The starting design is an 80-residue minibinder with three helices, set against an HTH iclR-type domain-containing protein from Gammaproteobacteria. All structures and binding outcomes here come from computation, and none from an experiment.

Target, possibly one domain of the protein: MGKRRLAWQFLCLCHAREHDFSAEQVAQAVGMNSENARIFLALLNKAGRLERVWQGRGALSHRYRLLDASPLPLFKRKQPRKQPLVHQRIWNSVRILRMFTVAEVAATARASEITTRRYLRALERSRLLRVVNREEGRVLYRLNLDSGTEPPQVKPGGVYVPSRQQLYPYREEL

Starting design: PSEEERAREEERIANKAFEVFLRLSAFAGKYGGDDDIQEIFQFYFDLHARLKRGEISAEQALRQMQAFAANVRREIRARQ

Predicted structure:
């Protein structure tokens, strides 16, 4: 039942955006068979949960809108999956955002704020990042050195940048 | 700009963030697994909620959605 649970979640997100959808869009979004997506939407339509907003014609499928995002009682809670390399995710976010807070990086990298704060501080101490602003208990960082896709590695006394084969020592404290 | 003009620009940018979500979801549907798809949906759900509560701007939502998408695409590709 995992695919139908994902399909339902997708419909709820579309509902929040007032966005219609087709069976093909649902199938594509959750990686399910198009026929199975069509069957699922037909069941929801029969249950009064959808409104058809476009009549399909030829190769073009019907388009629907979700009327009611109330939970369906049969779906099970999804188990969390193991986290891969967290520093890689943080570094990817840093390179894209260029200017960011701890909270923004943590959210986009799907890392804890504690882990994110610790890593960003190490990068700042080695001057790979710079503090731009400190407001309302919030630190705003900017990326100083974009060393490429490989994440800098925290080492004793500094941060090692693999692409440059160089350790960037922590600045003197104070 | 008037409040109405600002609201229209905010909605336009928020729609761009939703478009990034849609493209990422389609990518994960083709190349990822159910866990990837679930994480994408949870991320967007939380992002949209923060936007609606005024905790982030539409521009911040777009930037965060783009950064998240880059992370997810990289992870999925690494598993291919």
């Amino acid at each position: 039942m995992g695919k139908r649970r994902l399909a339902w979640q997708f419909l709820c997100l579309c509902h929040a955006r007032e966005h219609d959808f087709s069976a093909e869009q649902v199938a594509q979004a959750v990686g399910m068979n198009s026929e199975n997506a069509r069957i699922f939407l037909a069941l929801l339509n029969k249950a009064g949960r959808l409104e058809r907003v476009w009549q399909g014609r030829g190769a073009l499928s019907h388009r629907y809108r979700l009327l009611d995002a109330s939970p369906l009682p049969l779906f099970k809670r999804k188990q969390p999956r193991k986290q891969p390399l967290v520093h890689q995710r943080i570094w990817n976010s840093v390179r894209i955002l260029r200017m960011f807070t701890v909270a923004e990086v943590a959210a986009t990298a799907r890392a804890s704020e504690i882990t994110t704060r610790r890593y960003l501080r190490a990068l700042e101490r080695s001057r790979l990042l710079r503090v731009v602003n400190r407001e309302e208990g919030r630190v705003l960082y900017r990326l100083n050195l974009d060393s490429g896709t490989e994440p800098p590695q925290v080492k004793p006394g500094g941060v090692y940048v693999p692409s440059r084969q160089q350790l960037y020592p922590y600045r003197e404290e104070l | 700009p008037s409040e109405e003009e600002r609201a229209r620009e905010e909605e336009r940018i928020a729609n761009k963030a939703f478009e990034v979500f849609l493209r990422l979801s389609a990518f994960a549907g083709k190349y990822g697994g159910d866990d990837d798809i679930q994480e994408i949906f949870q991320f967007y759900f939380d992002l949209h909620a923060r936007l609606k509560r005024g905790e982030i701007s539409a521009e911040q939502a777009l930037r965060q959605m783009q950064a998240f998408a880059a992370n997810v695409r990289r992870e999925i590709r690494a598993r291919q």

Binder helices 1 and 2 lay F18, F21, L22, I37 and F41 over a largely hydrophobic patch around the target's L6, F10, L13, C14 and V30, with salt bridges to target K3 and R17 alongside. Helix 3 and part of helix 2 reach a second region, including target R81, R89, I96, T108 and R110. Each variant is made from the best design so far, called the template, and is compared with it.

Quick check on F to Y at position 18 with Q to R at position 38: gain, loss, or wash?

Prediction: Loss. In the template, F18 on binder helix 1 packs against target C14, R17 and H19, while Q38 on helix 2 rests on target L6 and hydrogen-bonds to Q9. The variant has no reliable pose from which to read new contacts. The added hydroxyl or the longer, charged side chain could disturb these fits, but their effects cannot be separated here.

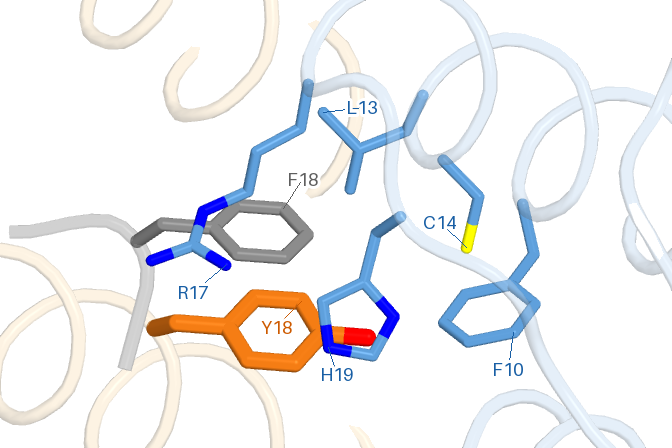
F to Y at position 18 beside target F10, L13, C14, R17 and H19, with the old side chain gray, the new one orange and target residues blue. These views use one predicted model apiece and draw its polar contacts as dashes; the discussion ignores those that don't recur across predictions.

What is the expected binding outcome of S to L at position 25?

Prediction: Probably diminished binding. Binder S25, on helix 1, hydrogen-bonds to the backbone of target A29. Leucine cannot make that bond and needs more room, which may be why the variant finds no dependable placement.

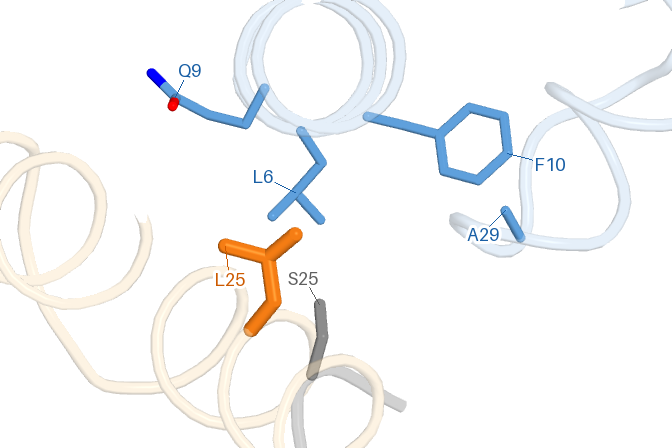
S to L at position 25, with target L6, Q9, F10 and A29.

How does F to L at position 18 with R to V at position 63 compare with the template?

Prediction: It probably underperforms. Leucine offers less surface than the ring that covers target C14, R17 and H19. Valine cannot reproduce the hydrogen bond from R63, on binder helix 3, to the backbone of target I96. The pose is uncertain, and either change could be responsible.

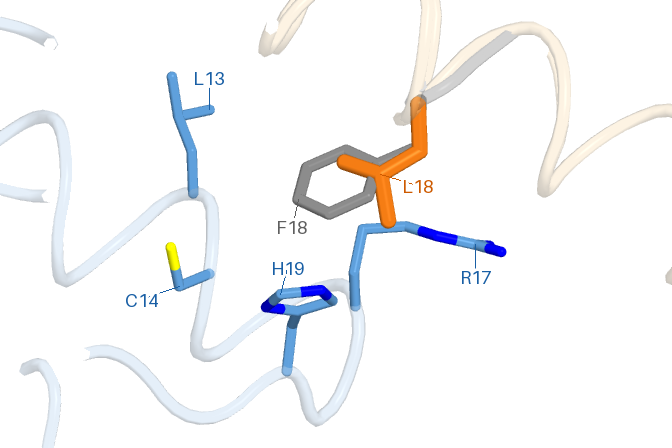
F to L at position 18, overlaid on the template's pose, with target L13, C14, R17 and H19.

What would you expect from F to E at position 41?

Prediction: Expect weaker binding. F41, on binder helix 2, sits amid target L6, Q9, F10, L13 and V30. Glutamate would put a charge into these mostly nonpolar surroundings, a likely reason that no convincing complex emerges.

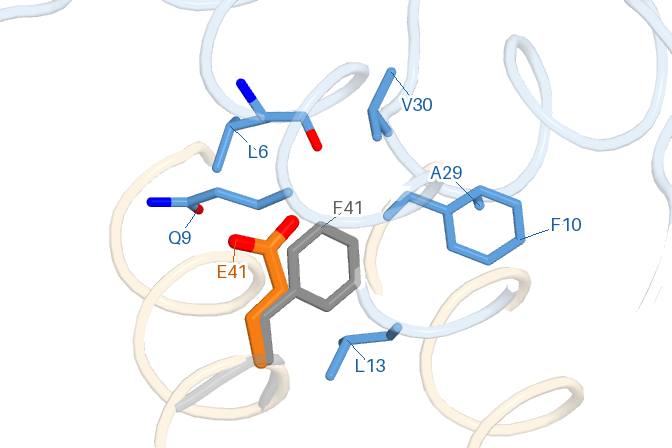
F to E at position 41, overlaid on the template's pose, with target L6, Q9, F10, L13, A29 and V30.

Should F to P at position 18 with N to H at position 71 be adopted?

Prediction: No; the pair seems to undermine binding. Proline removes the ring at 18 and tends to distort a helix. N71, on binder helix 3, hydrogen-bonds to target N92 and S93 and the backbones of R89 and T108, a network that bulkier histidine may not fit. The variant cannot be placed with confidence, and neither substitution can be singled out.

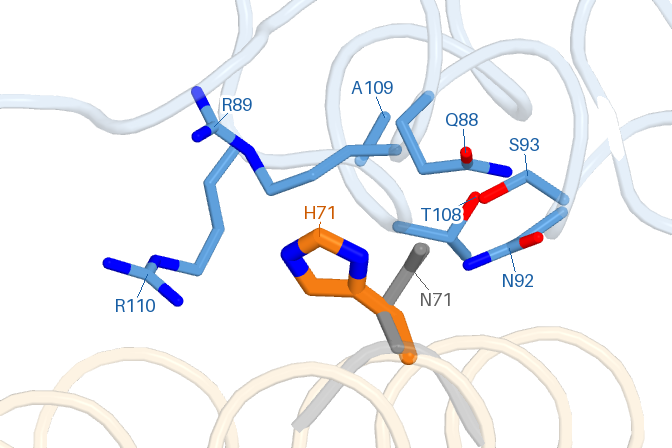
N to H at position 71, overlaid on the template's pose, with target Q88, R89, N92, S93, T108, A109 and R110.

Is D to N at position 46 a gain, a loss, or a wash?

Prediction: Gain, and this variant becomes the template. The substitution removes a negative charge from binder helix 2. Neither side chain makes lasting contact with the target, so the contacts do not explain the result.

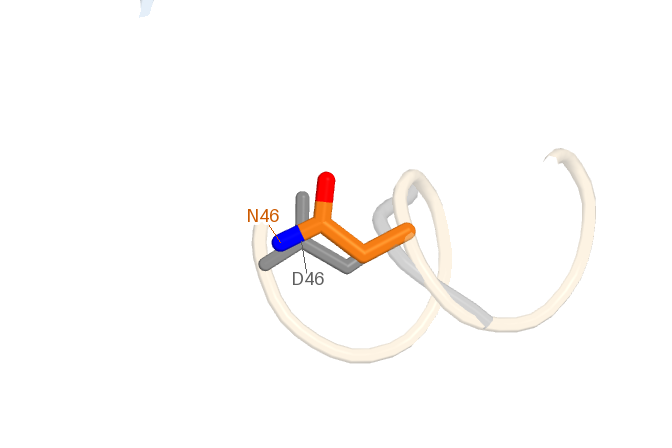
D to N at position 46, with no target residue near enough to draw.

What binding outcome is expected from K to E at position 16 with Q to R at position 66?

Prediction: Probably improved binding, so both join N46 in the template. Position 16, on binder helix 1, has no steady target contact before or after. Q66, on helix 3, only grazes target I96, and R66 holds no contact. Rearranged surface charges might help the binder's own fold, but the interface offers no explanation, and the credit belongs to the pair.

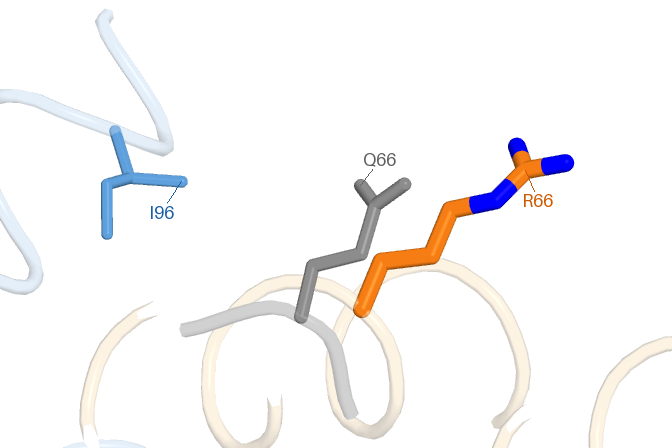
Q to R at position 66, with target I96.

How does A to E at position 26 measure up against the template?

Prediction: It probably underperforms by a wide margin. The small methyl group of A26, on binder helix 1, lies against target Q28. With glutamate the pose becomes unreliable, suggesting that this close approach does not accommodate a longer, charged group.

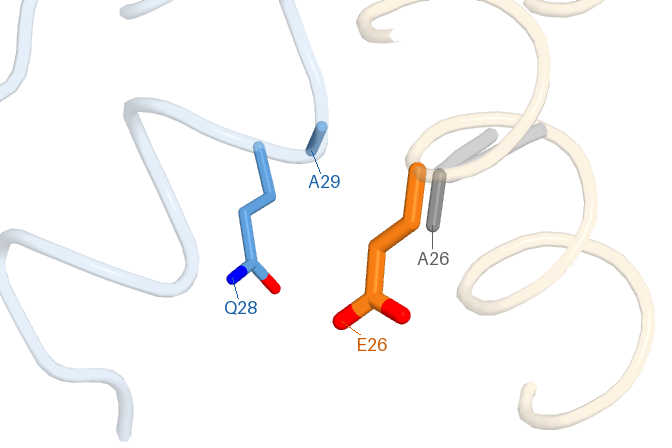
A to E at position 26, with target Q28 and A29.

What would you expect if F to L at position 45 were applied?

Prediction: Weaker binding is likely. On binder helix 2, L45 packs against target L13 just as F45 does, but nearby binder H48 loses its contact with target A16. The change of shape may unsettle this stretch of the interface even though the local hydrophobic contact survives.

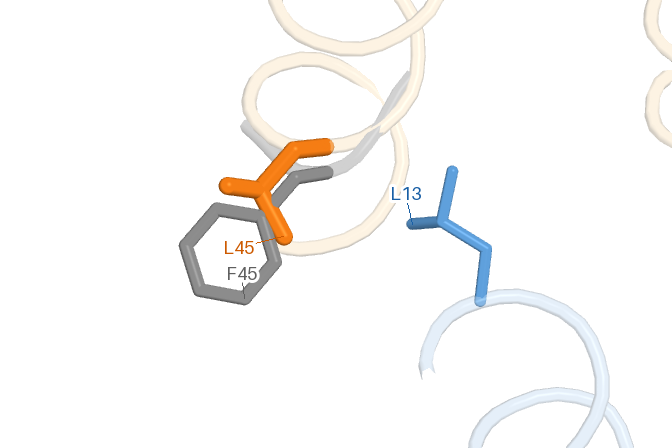
F to L at position 45, with target L13.

Does G to D at position 29 belong in a binder being refined for affinity?

Prediction: No; it seems to undermine binding severely. G29, on binder helix 1, skims target Q28, A29, V30 and G31, where a helix gives way to a loop. Having no side chain probably lets it come this close. Aspartate adds bulk and charge, and the variant has no trustworthy pose.

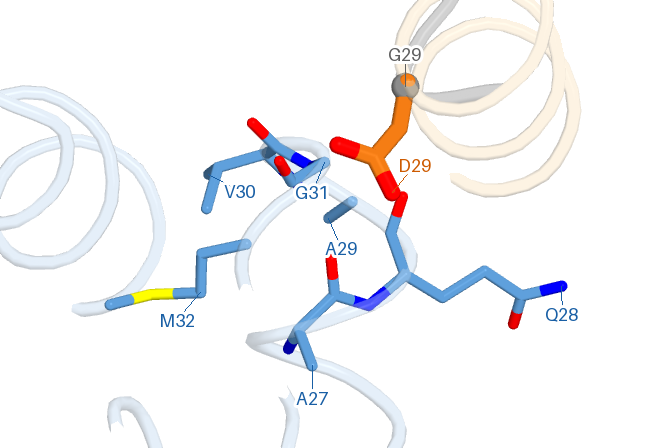
G to D at position 29, overlaid on the template's pose, with target A27, Q28, A29, V30, G31 and M32.

Quick check on S to N at position 25: gain, loss, or wash?

Prediction: A large loss. In this template, binder S25 both packs against target A29 and hydrogen-bonds to its backbone. Asparagine can form hydrogen bonds, yet like leucine it leaves the placement uncertain. Both are larger than serine, which points to limited space rather than polarity alone.

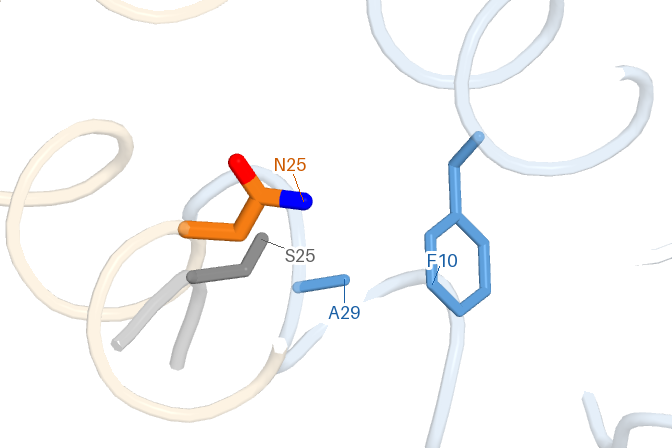
S to N at position 25, with target F10 and A29.

What is the expected binding outcome of F to Y at position 18 on its own?

Prediction: Probably much diminished binding. Tyrosine keeps the ring that meets target C14, R17 and H19, but one extra hydroxyl is enough to leave the complex ill-defined. The site may lack room or a partner for that group. This could also account for the earlier loss alongside R38, although the template has since changed.

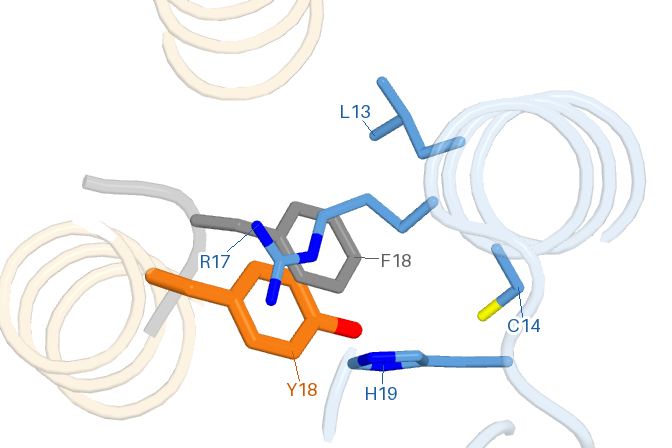
F to Y at position 18, with target L13, C14, R17 and H19.

How does F to M at position 43 with R to E at position 74 compare with the template?

Prediction: It probably falls far short. F43, on binder helix 2, brushes target A107 and T108, while R74, on helix 3, lies near the like-charged target R95. Glutamate might be expected to turn that repulsion into attraction, but neither E74 nor M43 makes a stable target contact. So small a change in contacts does not explain the size of the drop or show which substitution causes it.

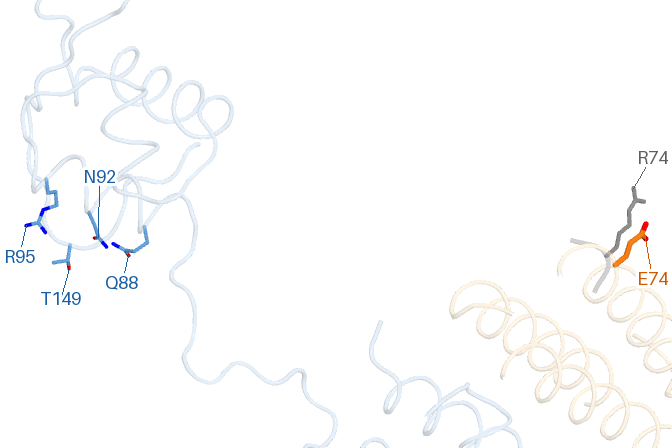
R to E at position 74, with target Q88, N92, R95 and T149.

What would you expect from F to H at position 45?

Prediction: Expect much stronger binding, and H45 enters the template. Binder F45 packs against target L13, whereas histidine only just reaches it, so the contacts do not explain the gain. Since leucine keeps that packing and fares worse, hydrophobic contact alone seems not to decide this position. A flat, more polar ring may suit it better.

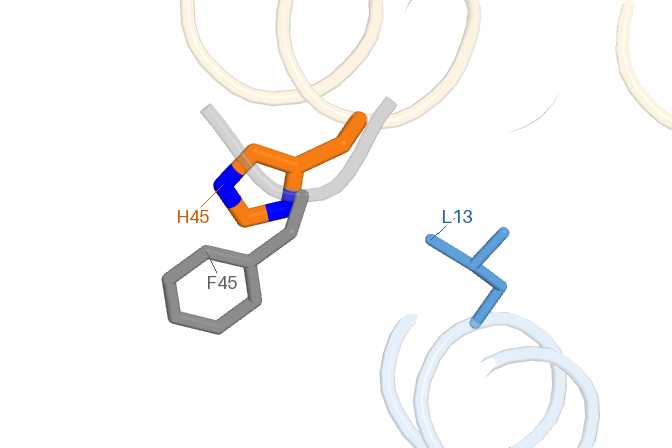
F to H at position 45, with target L13.

Should Q to L at position 38 be adopted?

Prediction: No; it seems to weaken binding greatly. Binder L38 still packs against target L6, but it lacks glutamine's hydrogen bond to target Q9, and the binder shifts on the target. That bond probably helps hold helix 2 in register.

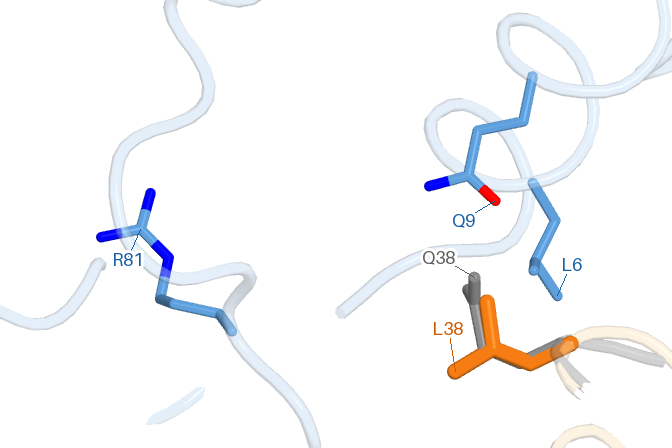
Q to L at position 38, with target L6, Q9 and R81.

The best design overall carries K to E at position 16, F to H at position 45, D to N at position 46 and Q to R at position 66. It is predicted to bind far better than the start, with a confidently modelled interface.

Final design: PSEEERAREEERIANEAFEVFLRLSAFAGKYGGDDDIQEIFQFYHNLHARLKRGEISAEQALRQMRAFAANVRREIRARQ

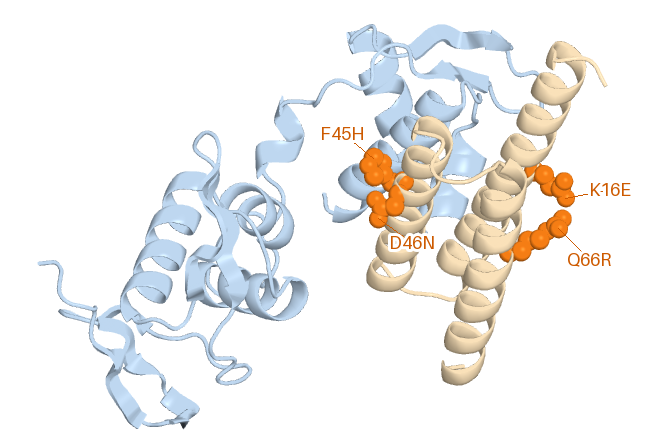
The whole final complex, with the target pale blue, the binder pale orange and the side chains that differ from the start as orange spheres.

In the final model, helices 1 and 2 carry the interface, and the starting contacts of helix 3 are absent. The predictions favor a hydrophobic center, with binder F41 against target L6, Q9, F10, L13 and V30, supported by F21, L22 and I37, and binder F18 against target C14, R17 and H19. Around it, binder E11, N15 and Y44 engage target R17, binder D34 pairs with target K3, binder Q38 hydrogen-bonds to target Q9, and binder H48 rests on target A16.

The predictions also favor small residues facing target Q28 to G31, namely binder S25, A26 and G29, and histidine over phenylalanine or leucine at binder position 45. They argue against added bulk at those three small positions, a negative charge at 41, a hydroxyl on the ring at 18, and trading the amide at 38 for a purely hydrophobic side chain.